# Minibinder design against a rubrerythrin domain protein

The target is a rubrerythrin diiron-binding domain-containing protein from Pseudomonadota.

Target sequence: MTDIHDAALFLAHACALEEDAANRFADLSETMKTYGNQEVAAFFGQMAKFSRMHLAEARERSGFRQIPDLKPEDFQWPDGDSPEAASMEGSHYLMTVEYALELALESEKRGLAFYAEVAKTTTDSEVRMMAEEFAAEEAEHVAQLEVWAKRYPALQG

Starting binder sequence: MLEVFILELALITVTQLEEIARRDYFQAYEAAEAIMPELTDEGAREAIQRVLRRKHRRYAELRRERRRVRRELRRAERRLERALR

Structure prediction before any mutation:
């Protein structure tokens, strides 16, 4: 159970989550460029861009608040670690679009779970509103990624 | 094929951000309209107007981006459809 009832604390978590996702996807994109896999590299590059757009939104929502620079121990992640700090396993073998979709889907689901949990458990109405909005954004990404994950094998024949 | 998928995600993302920015701007506009007649401090009036201009600019930028992404998605969908014939 998360204990996030303050807008500045929530936004600090949101910024950390989105920045970590952006950095992870950018690293994956660079790895795929090294392998010469331009299509998957472009996909991960775009996923990094989406995370940076969400980071910009979280920063805009701070308004005049000071967003604290939390130490790792000050974060209140449900599982003890940032959702975007989850597994990097398999990054060395990102040779297929199918696997790239799985990695992106996994990342978006972890973000969704975090925002949804905050929306469910917070006692602050502003935090709830922001968490619900961010969860809705992640949920649409998850839904679209799931559609493509099911369609992609069929399109490849 | 990934082109269509990437653009679909971009459209979803930008559309949601645009709606949030639109709501934020109009809420700020209505709040400012309610209190502006009572303000006598020119500095306070100007500060409020700066906030309104910033929020309007963000909304307008996201709206333009949504329209651009939608056009590109339509083009990509036509390319995919032709490739699948």
């Amino acid at each position: 159970m998360t204990d996030i009832h303050d807008a500045a604390l929530f936004l600090a978590h949101a910024c950390a989550l989105e920045e970590d996702a952006a950095n992870r996807f950018a690293d994956l994109s660079e790895t795929m460029k090294t392998y010469g896999n331009q299509e998957v590299a472009a996909f991960f590059g775009q996923m990094a861009k989406f995370s940076r757009m969400h980071l910009a939104e979280a920063r805009e929502r701070s308004g005049f608040r000071q967003i604290p620079d939390l130490k790792p121990e000050d974060f209140q992640w449900p599982d003890g670690d940032s959702p975007e700090a989850a597994s990097m396993e398999g990054s060395h073998y990102l040779m297929t679009v199918e696997y790239a979709l799985e990695l992106a889907l996994e990342s978006e689901k972890r973000g969704l779970a975090f925002y949804a949990e905050v929306a469910k458990t917070t006692t602050d109405s502003e935090v709830r509103m922001m968490a619900e909005e961010f969860a809705a954004e992640e949920a649409e990404h998850v839904a679209q990624l799931e559609v493509w994950a099911k369609r992609y094998p069929a399109l490849q024949g | 094929m990934l082109e269509v998928f990437i653009l679909e995600l971009a459209l979803i993302t930008v559309t949601q951000l645009e709606e949030i920015a639109r709501r934020d701007y109009f809420q700020a506009y209505e709040a400012a309209e309610a209190i502006m007649p009572e303000l006598t401090d020119e500095g306070a009036r100007e500060a409020i107007q700066r906030v309104l201009r910033r929020k309007h600019r963000r909304y307008a930028e996201l709206r333009r981006e949504r329209r651009r992404v939608r056009r590109e998605l339509r083009r990509a969908e036509r390319r995919l459809e032709r490739a699948l014939r």

All structures and outcomes here are computed predictions, untested by experiment.

1. Glu8Pro with Leu9Ile gives lower predicted affinity than the starting binder, which remains the working design. Glu8 hydrogen-bonds to target Gln144 and Trp148, and Leu9 rests against target Phe50, His141 and Gln144. The candidate cannot be placed reliably. Proline probably disturbs the binder's first helix, though either mutation could be responsible.

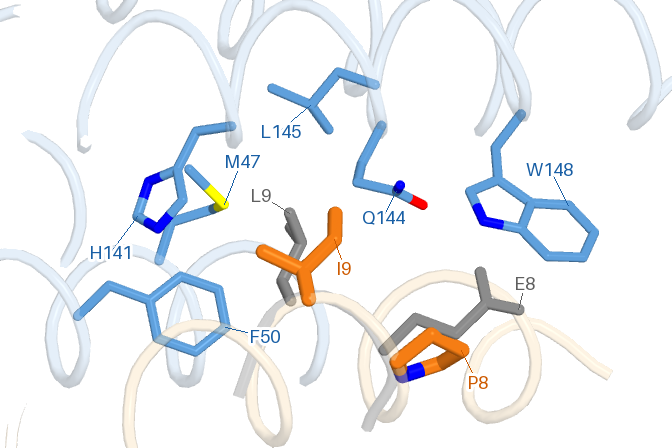
Glu8Pro and Leu9Ile near target Phe50, His141, Gln144 and Trp148, with old side chains gray, new ones orange and target residues blue. These views use one predicted model apiece and draw its polar contacts as dashes; some don't hold up in repeat predictions, and the text doesn't count them.

2. Glu8Gln with Val51Gly leaves predicted affinity about the same, and neither is kept. Gln8 loses the hydrogen bonds to target Gln144 and Trp148, suggesting that they contribute little. Position 51, on the binder's second helix, has no stable target contact before or after.

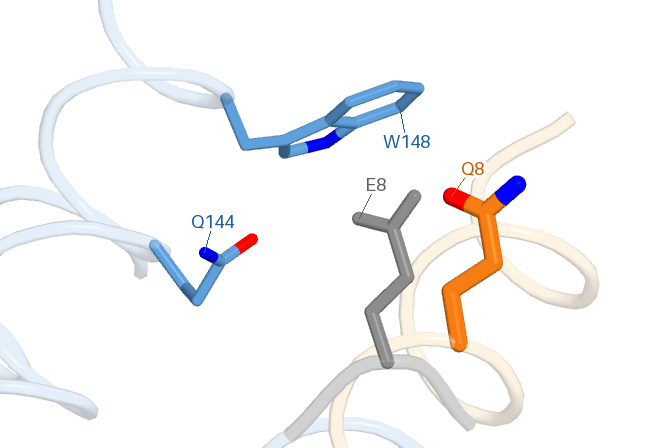
Glu8Gln beside target Gln144 and Trp148.

3. With Phe5Leu and Glu8Lys, predicted affinity is much higher, and this becomes the working design. The smaller Leu5 gives up target Leu101 but keeps Phe43, Gln144, Leu145 and Trp148. Lys8 lies against target Gln144, despite the nearby positive charge of target Arg151. Binder Leu9 gains a backbone hydrogen bond to target His141, which binder Ile12 now also touches, and binder Thr13 gains a hydrogen bond to target Glu137. The helix may seat better, but neither mutation can be credited alone.

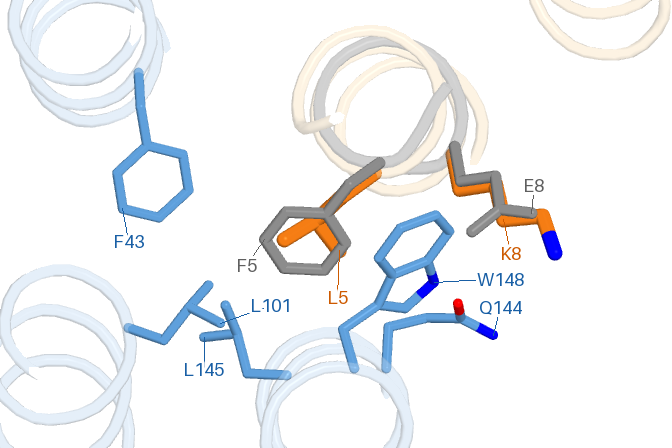
Phe5Leu and Glu8Lys among target Phe43, Leu101, Gln144, Leu145 and Trp148.

4. Leu5Ile, Lys8Leu, Leu9Ala and Thr13Lys together make predicted affinity much lower and are dropped. No dependable bound structure emerges. Alanine would remove most of Leu9's packing against target Phe50, His141 and Gln144, while lysine could disrupt Thr13's hydrogen bonds to target Glu137 and His141.

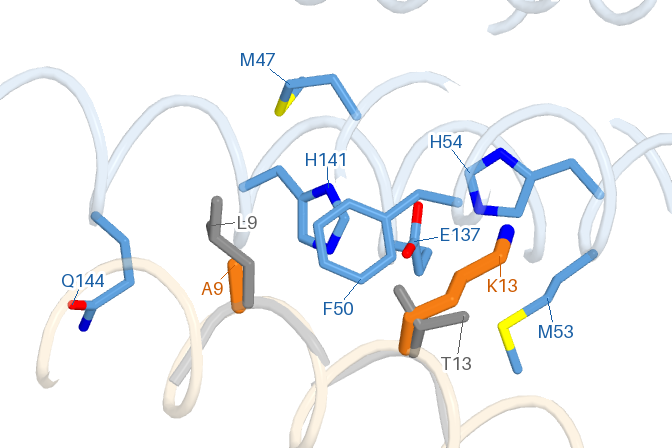
Leu9Ala and Thr13Lys overlaid on the earlier design's pose, near target Phe50, Glu137 and His141.

5. Ile20Tyr raises predicted affinity and joins the working design. Isoleucine touches only target Glu133, whereas tyrosine also reaches target Glu57. A long ring with a polar tip plausibly suits this acidic surface. Elsewhere, binder Glu65 gains a salt bridge to target Lys49, while binder Leu5 loses target Phe43.

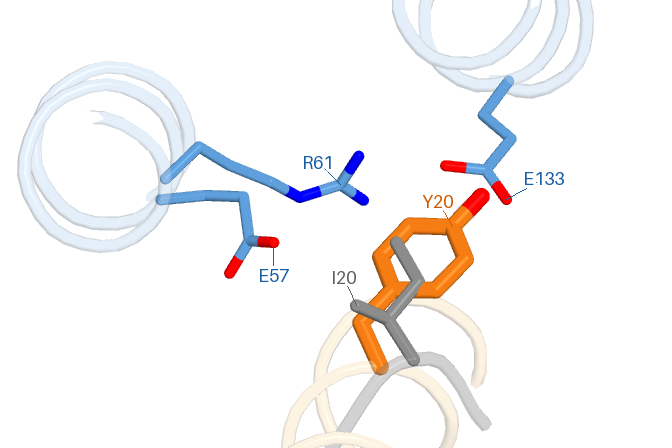
Ile20Tyr with target Glu57, Arg61 and Glu133.

6. Predicted affinity is essentially unchanged by Met1Ser with Ile6Glu, so the working design stays. Serine gives up methionine's packing against target Tyr152 and Leu155. Glu6 touches target Phe43 and Gln46 as isoleucine does, perhaps through the nonpolar stem of its side chain.

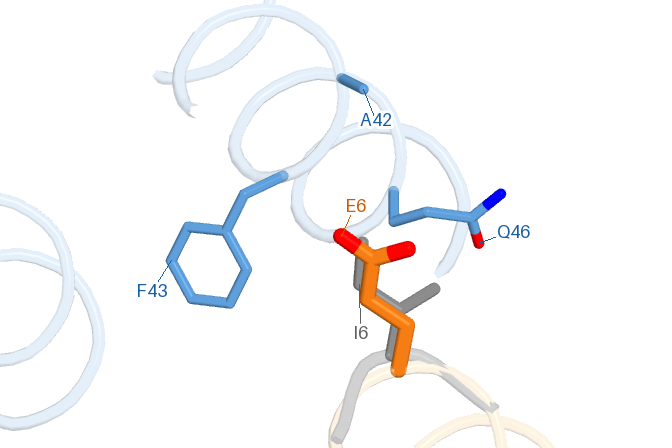
Ile6Glu beside target Ala42, Phe43 and Gln46.

7. Leu17Tyr with Leu80Val lowers predicted affinity and is set aside. Tyr17 keeps leucine's contacts with target Met53 and Glu57 and adds His54, but binder Tyr20 loses target Glu57, possibly crowded by the new ring. Val80 loses a glancing contact with target Trp148, which may also matter.

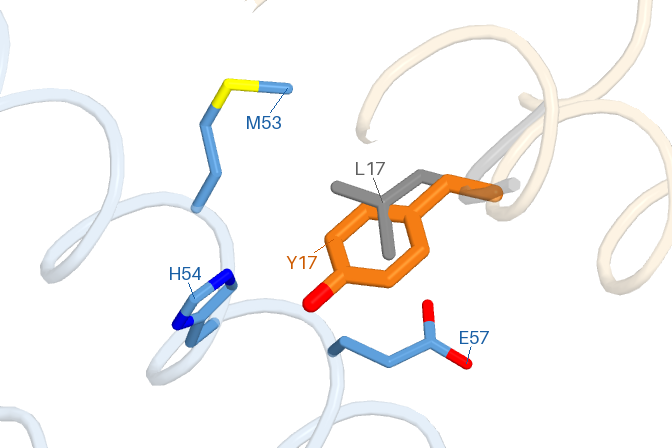
Leu17Tyr with target Met53, His54 and Glu57.

8. The candidate combining Met1Ser, Ile6Glu, Asp24Ala and Tyr29Lys has higher predicted affinity, and all four are carried forward. The first two behave as in candidate 6, where they are neutral together. Ala24 makes no lasting contact but removes a negative charge near target Glu60. Relief of that repulsion is the likeliest explanation, although position 29, which has no steady contact either way, is not tested separately.

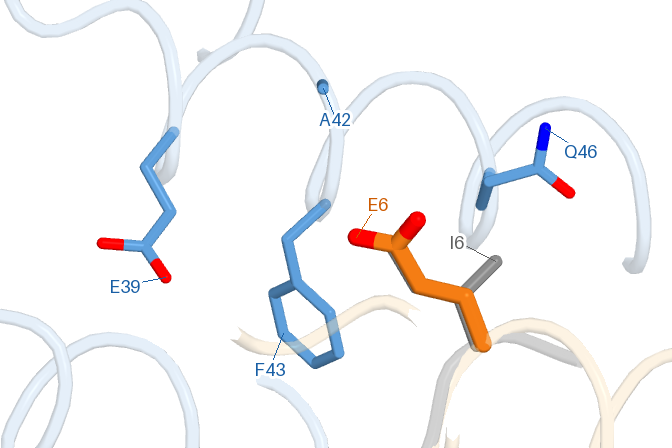
Ile6Glu near target Glu39, Ala42, Phe43 and Gln46.

9. Glu6Gln, Ala10Arg, Val51Ile and Lys55Leu send predicted affinity far lower and are discarded. The candidate's placement is uncertain, so only the old contacts offer clues. Arginine may not fit where Ala10 meets target Phe50, and leucine cannot keep Lys55's salt bridge to target Glu60.

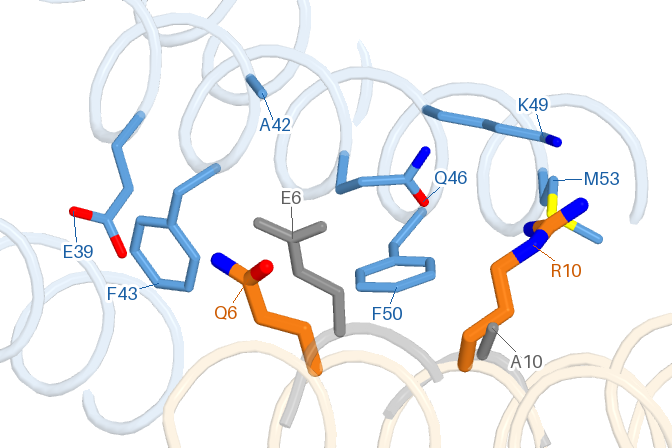
Glu6Gln and Ala10Arg overlaid on the earlier design's pose, near target Phe43, Gln46, Lys49 and Phe50.

10. Leu5Ile alone makes little difference to predicted affinity and is not adopted. Isoleucine retains target Gln144 and Trp148 but loses Leu145, and binder Lys8 and Leu9 slip off target Gln144. The site appears to accept either aliphatic shape, which points to the other mutations as the trouble in candidate 4.

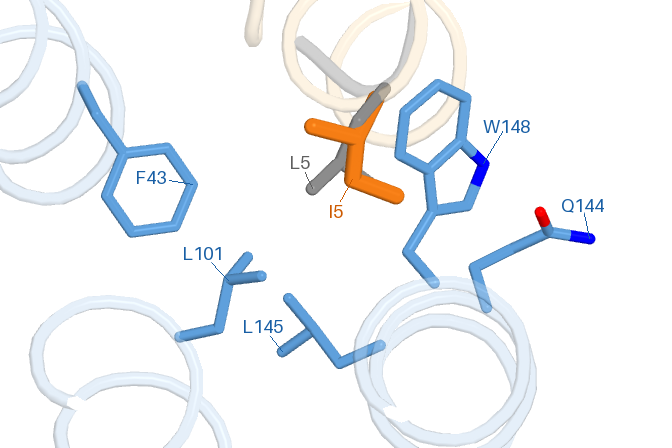
Leu5Ile among target Phe43, Gln144, Leu145 and Trp148.

11. After Gln16Tyr and Arg54Tyr, predicted affinity is much lower, and the working design stands. Gln16 lies against target Glu137 and hydrogen-bonds to target Glu140, while Arg54 forms a salt bridge with target Glu60. Tyrosines would remove that charge pair and might crowd the glutamine's site, but there is no trustworthy complex to show it.

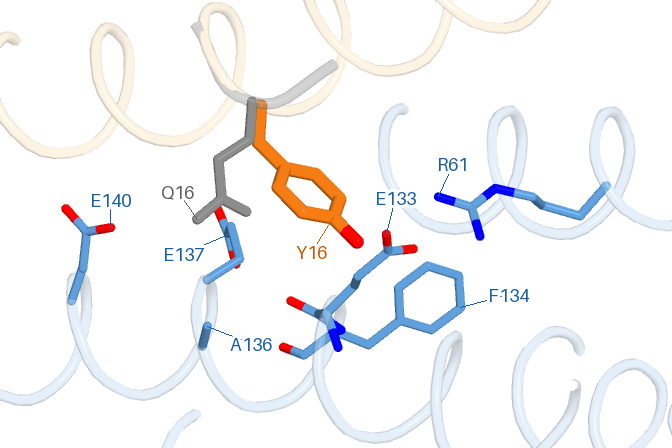
Gln16Tyr overlaid on the earlier design's pose, near target Glu133, Glu137 and Glu140.

12. Val4Ile holds predicted affinity about level, so valine stays. Both side chains rest against target Trp148, and the extra carbon finds no new partner.

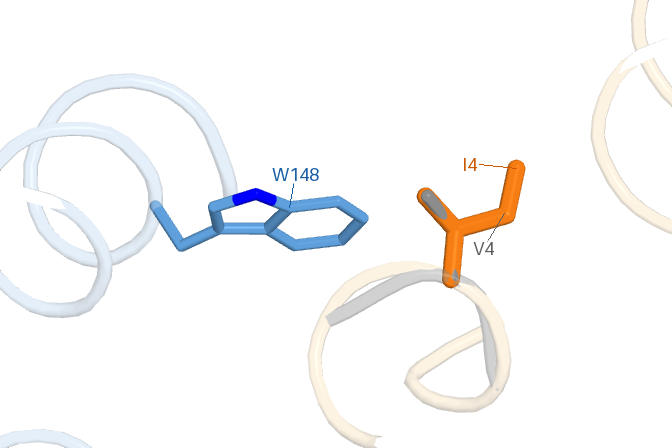
Val4Ile beside target Trp148.

13. Ala10Asn results in lower predicted affinity and is not kept. Both residues touch target Phe50, and binder Tyr20 even gains target Arg61, so the contacts alone do not explain the drop. A polar amide may suit the aromatic ring less well than a small methyl group.

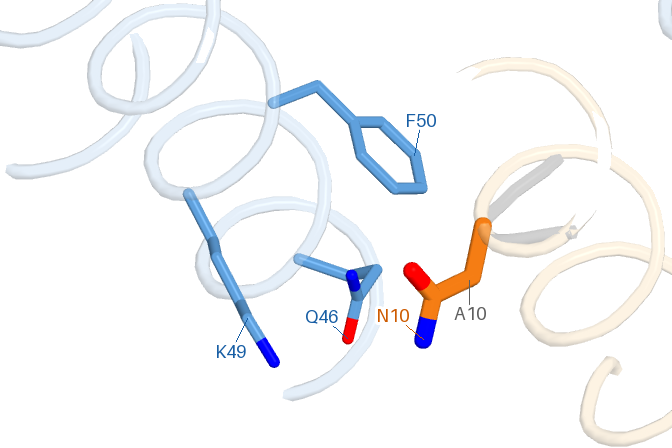
Ala10Asn with target Gln46, Lys49 and Phe50.

14. Pairing Ala10Ser with Leu17Val gives much lower predicted affinity, and both are rejected. Ser10 still meets target Phe50, again placing a polar group by the ring. The shorter Val17 keeps target Glu57 but loses Met53, and binder Tyr20 trades target Glu133 for Arg61. Poorer nonpolar packing at both mutated sites may contribute.

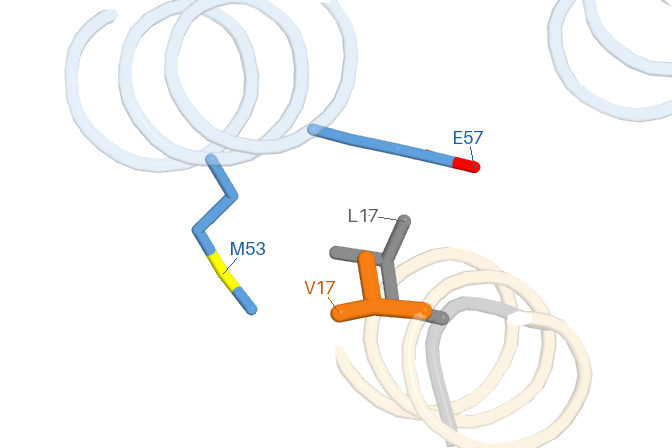
Leu17Val beside target Met53 and Glu57.

15. With Leu5Ile, Glu6Ile, Thr13Lys and Ala32Pro, predicted affinity falls sharply, and none is retained. Positions 5 and 6 keep their partners. Lys13 forms a salt bridge with target Glu137 but loses threonine's hydrogen bond to target His141, and binder Gln16 loses its bond to target Glu140. Lysine may be too long here, although Pro32, with no stable target contact, could also distort the helix.

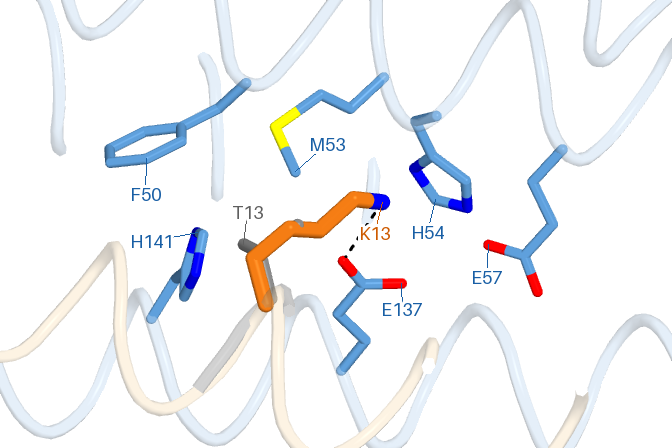
Thr13Lys among target Met53, Glu137 and His141.

16. Arg23Glu on its own makes predicted affinity much lower, so arginine stays. Arg23 forms a salt bridge with target Glu133 while lying near target Arg61. The candidate has no reliable binding position. Reversing the charge probably turns attraction to Glu133 into repulsion, outweighing any benefit near Arg61.

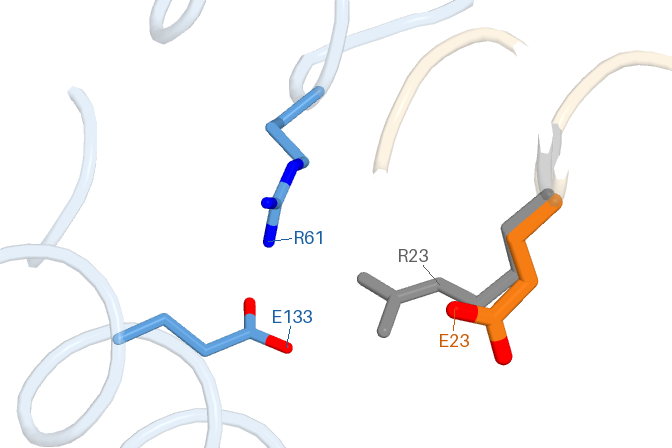
Arg23Glu overlaid on the earlier design's pose, with target Arg61 and Glu133.

17. Leu2Lys leaves predicted affinity far lower and is dropped. Leu2 nestles against target Glu39, Phe43 and Val97, with a backbone hydrogen bond to Glu39. The candidate cannot be positioned with confidence, plausibly because burying a charge in this largely nonpolar patch is costly.

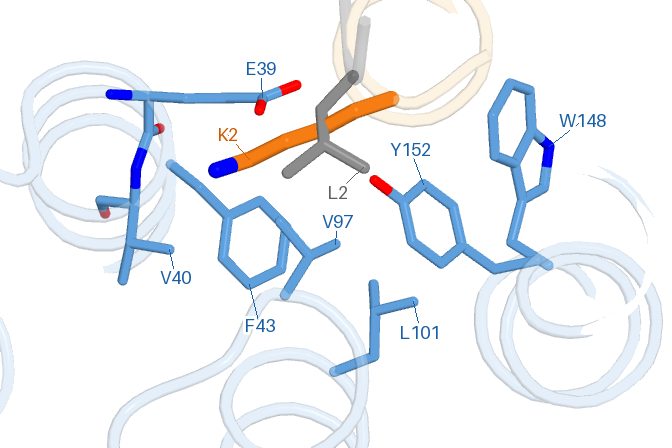
Leu2Lys overlaid on the earlier design's pose, near target Glu39, Phe43 and Val97.

The best design is candidate 8, with much higher predicted affinity than the start and a confidently modelled interface. It carries Met1Ser, Phe5Leu, Ile6Glu, Glu8Lys, Ile20Tyr, Asp24Ala and Tyr29Lys.

Final binder sequence: SLEVLELKLALITVTQLEEYARRAYFQAKEAAEAIMPELTDEGAREAIQRVLRRKHRRYAELRRERRRVRRELRRAERRLERALR

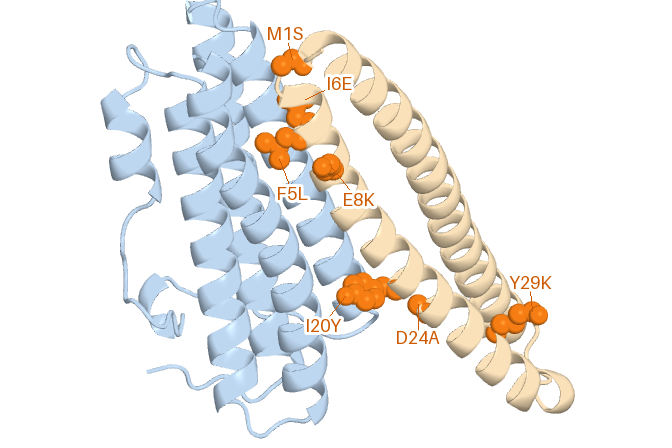
The final complex, with the target pale blue, the binder pale orange and side chains that differ from the start as orange spheres.

The predictions favor a binder whose first helix carries most of the interface, beginning with aliphatic side chains. Leu2 meets target Phe43 and Val97, leucine or isoleucine at 5 meets target Trp148, and Leu9 and a small Ala10 cover target Phe50. Further along, they favor keeping Leu17 against target Met53, and Thr13 and Gln16 as hydrogen-bond partners for target Glu137, His141 and Glu140. The evidence for binder positions 9, 13, 16 and 17 comes only from combined mutations. Positions 1, 4 and 6 appear more tolerant.

At the acidic end of the site, the predictions favor Tyr20 spanning target Glu57 and Glu133, Arg23 paired with target Glu133, and probably a neutral residue at 24. The second helix supplies Arg54, Lys55 and Arg58 opposite target Glu57 and Glu60. The results argue against negative charge facing these glutamates, lysine at binder position 2, polar or bulky residues at 10 and, less directly, lysine at 13 or proline within the first helix.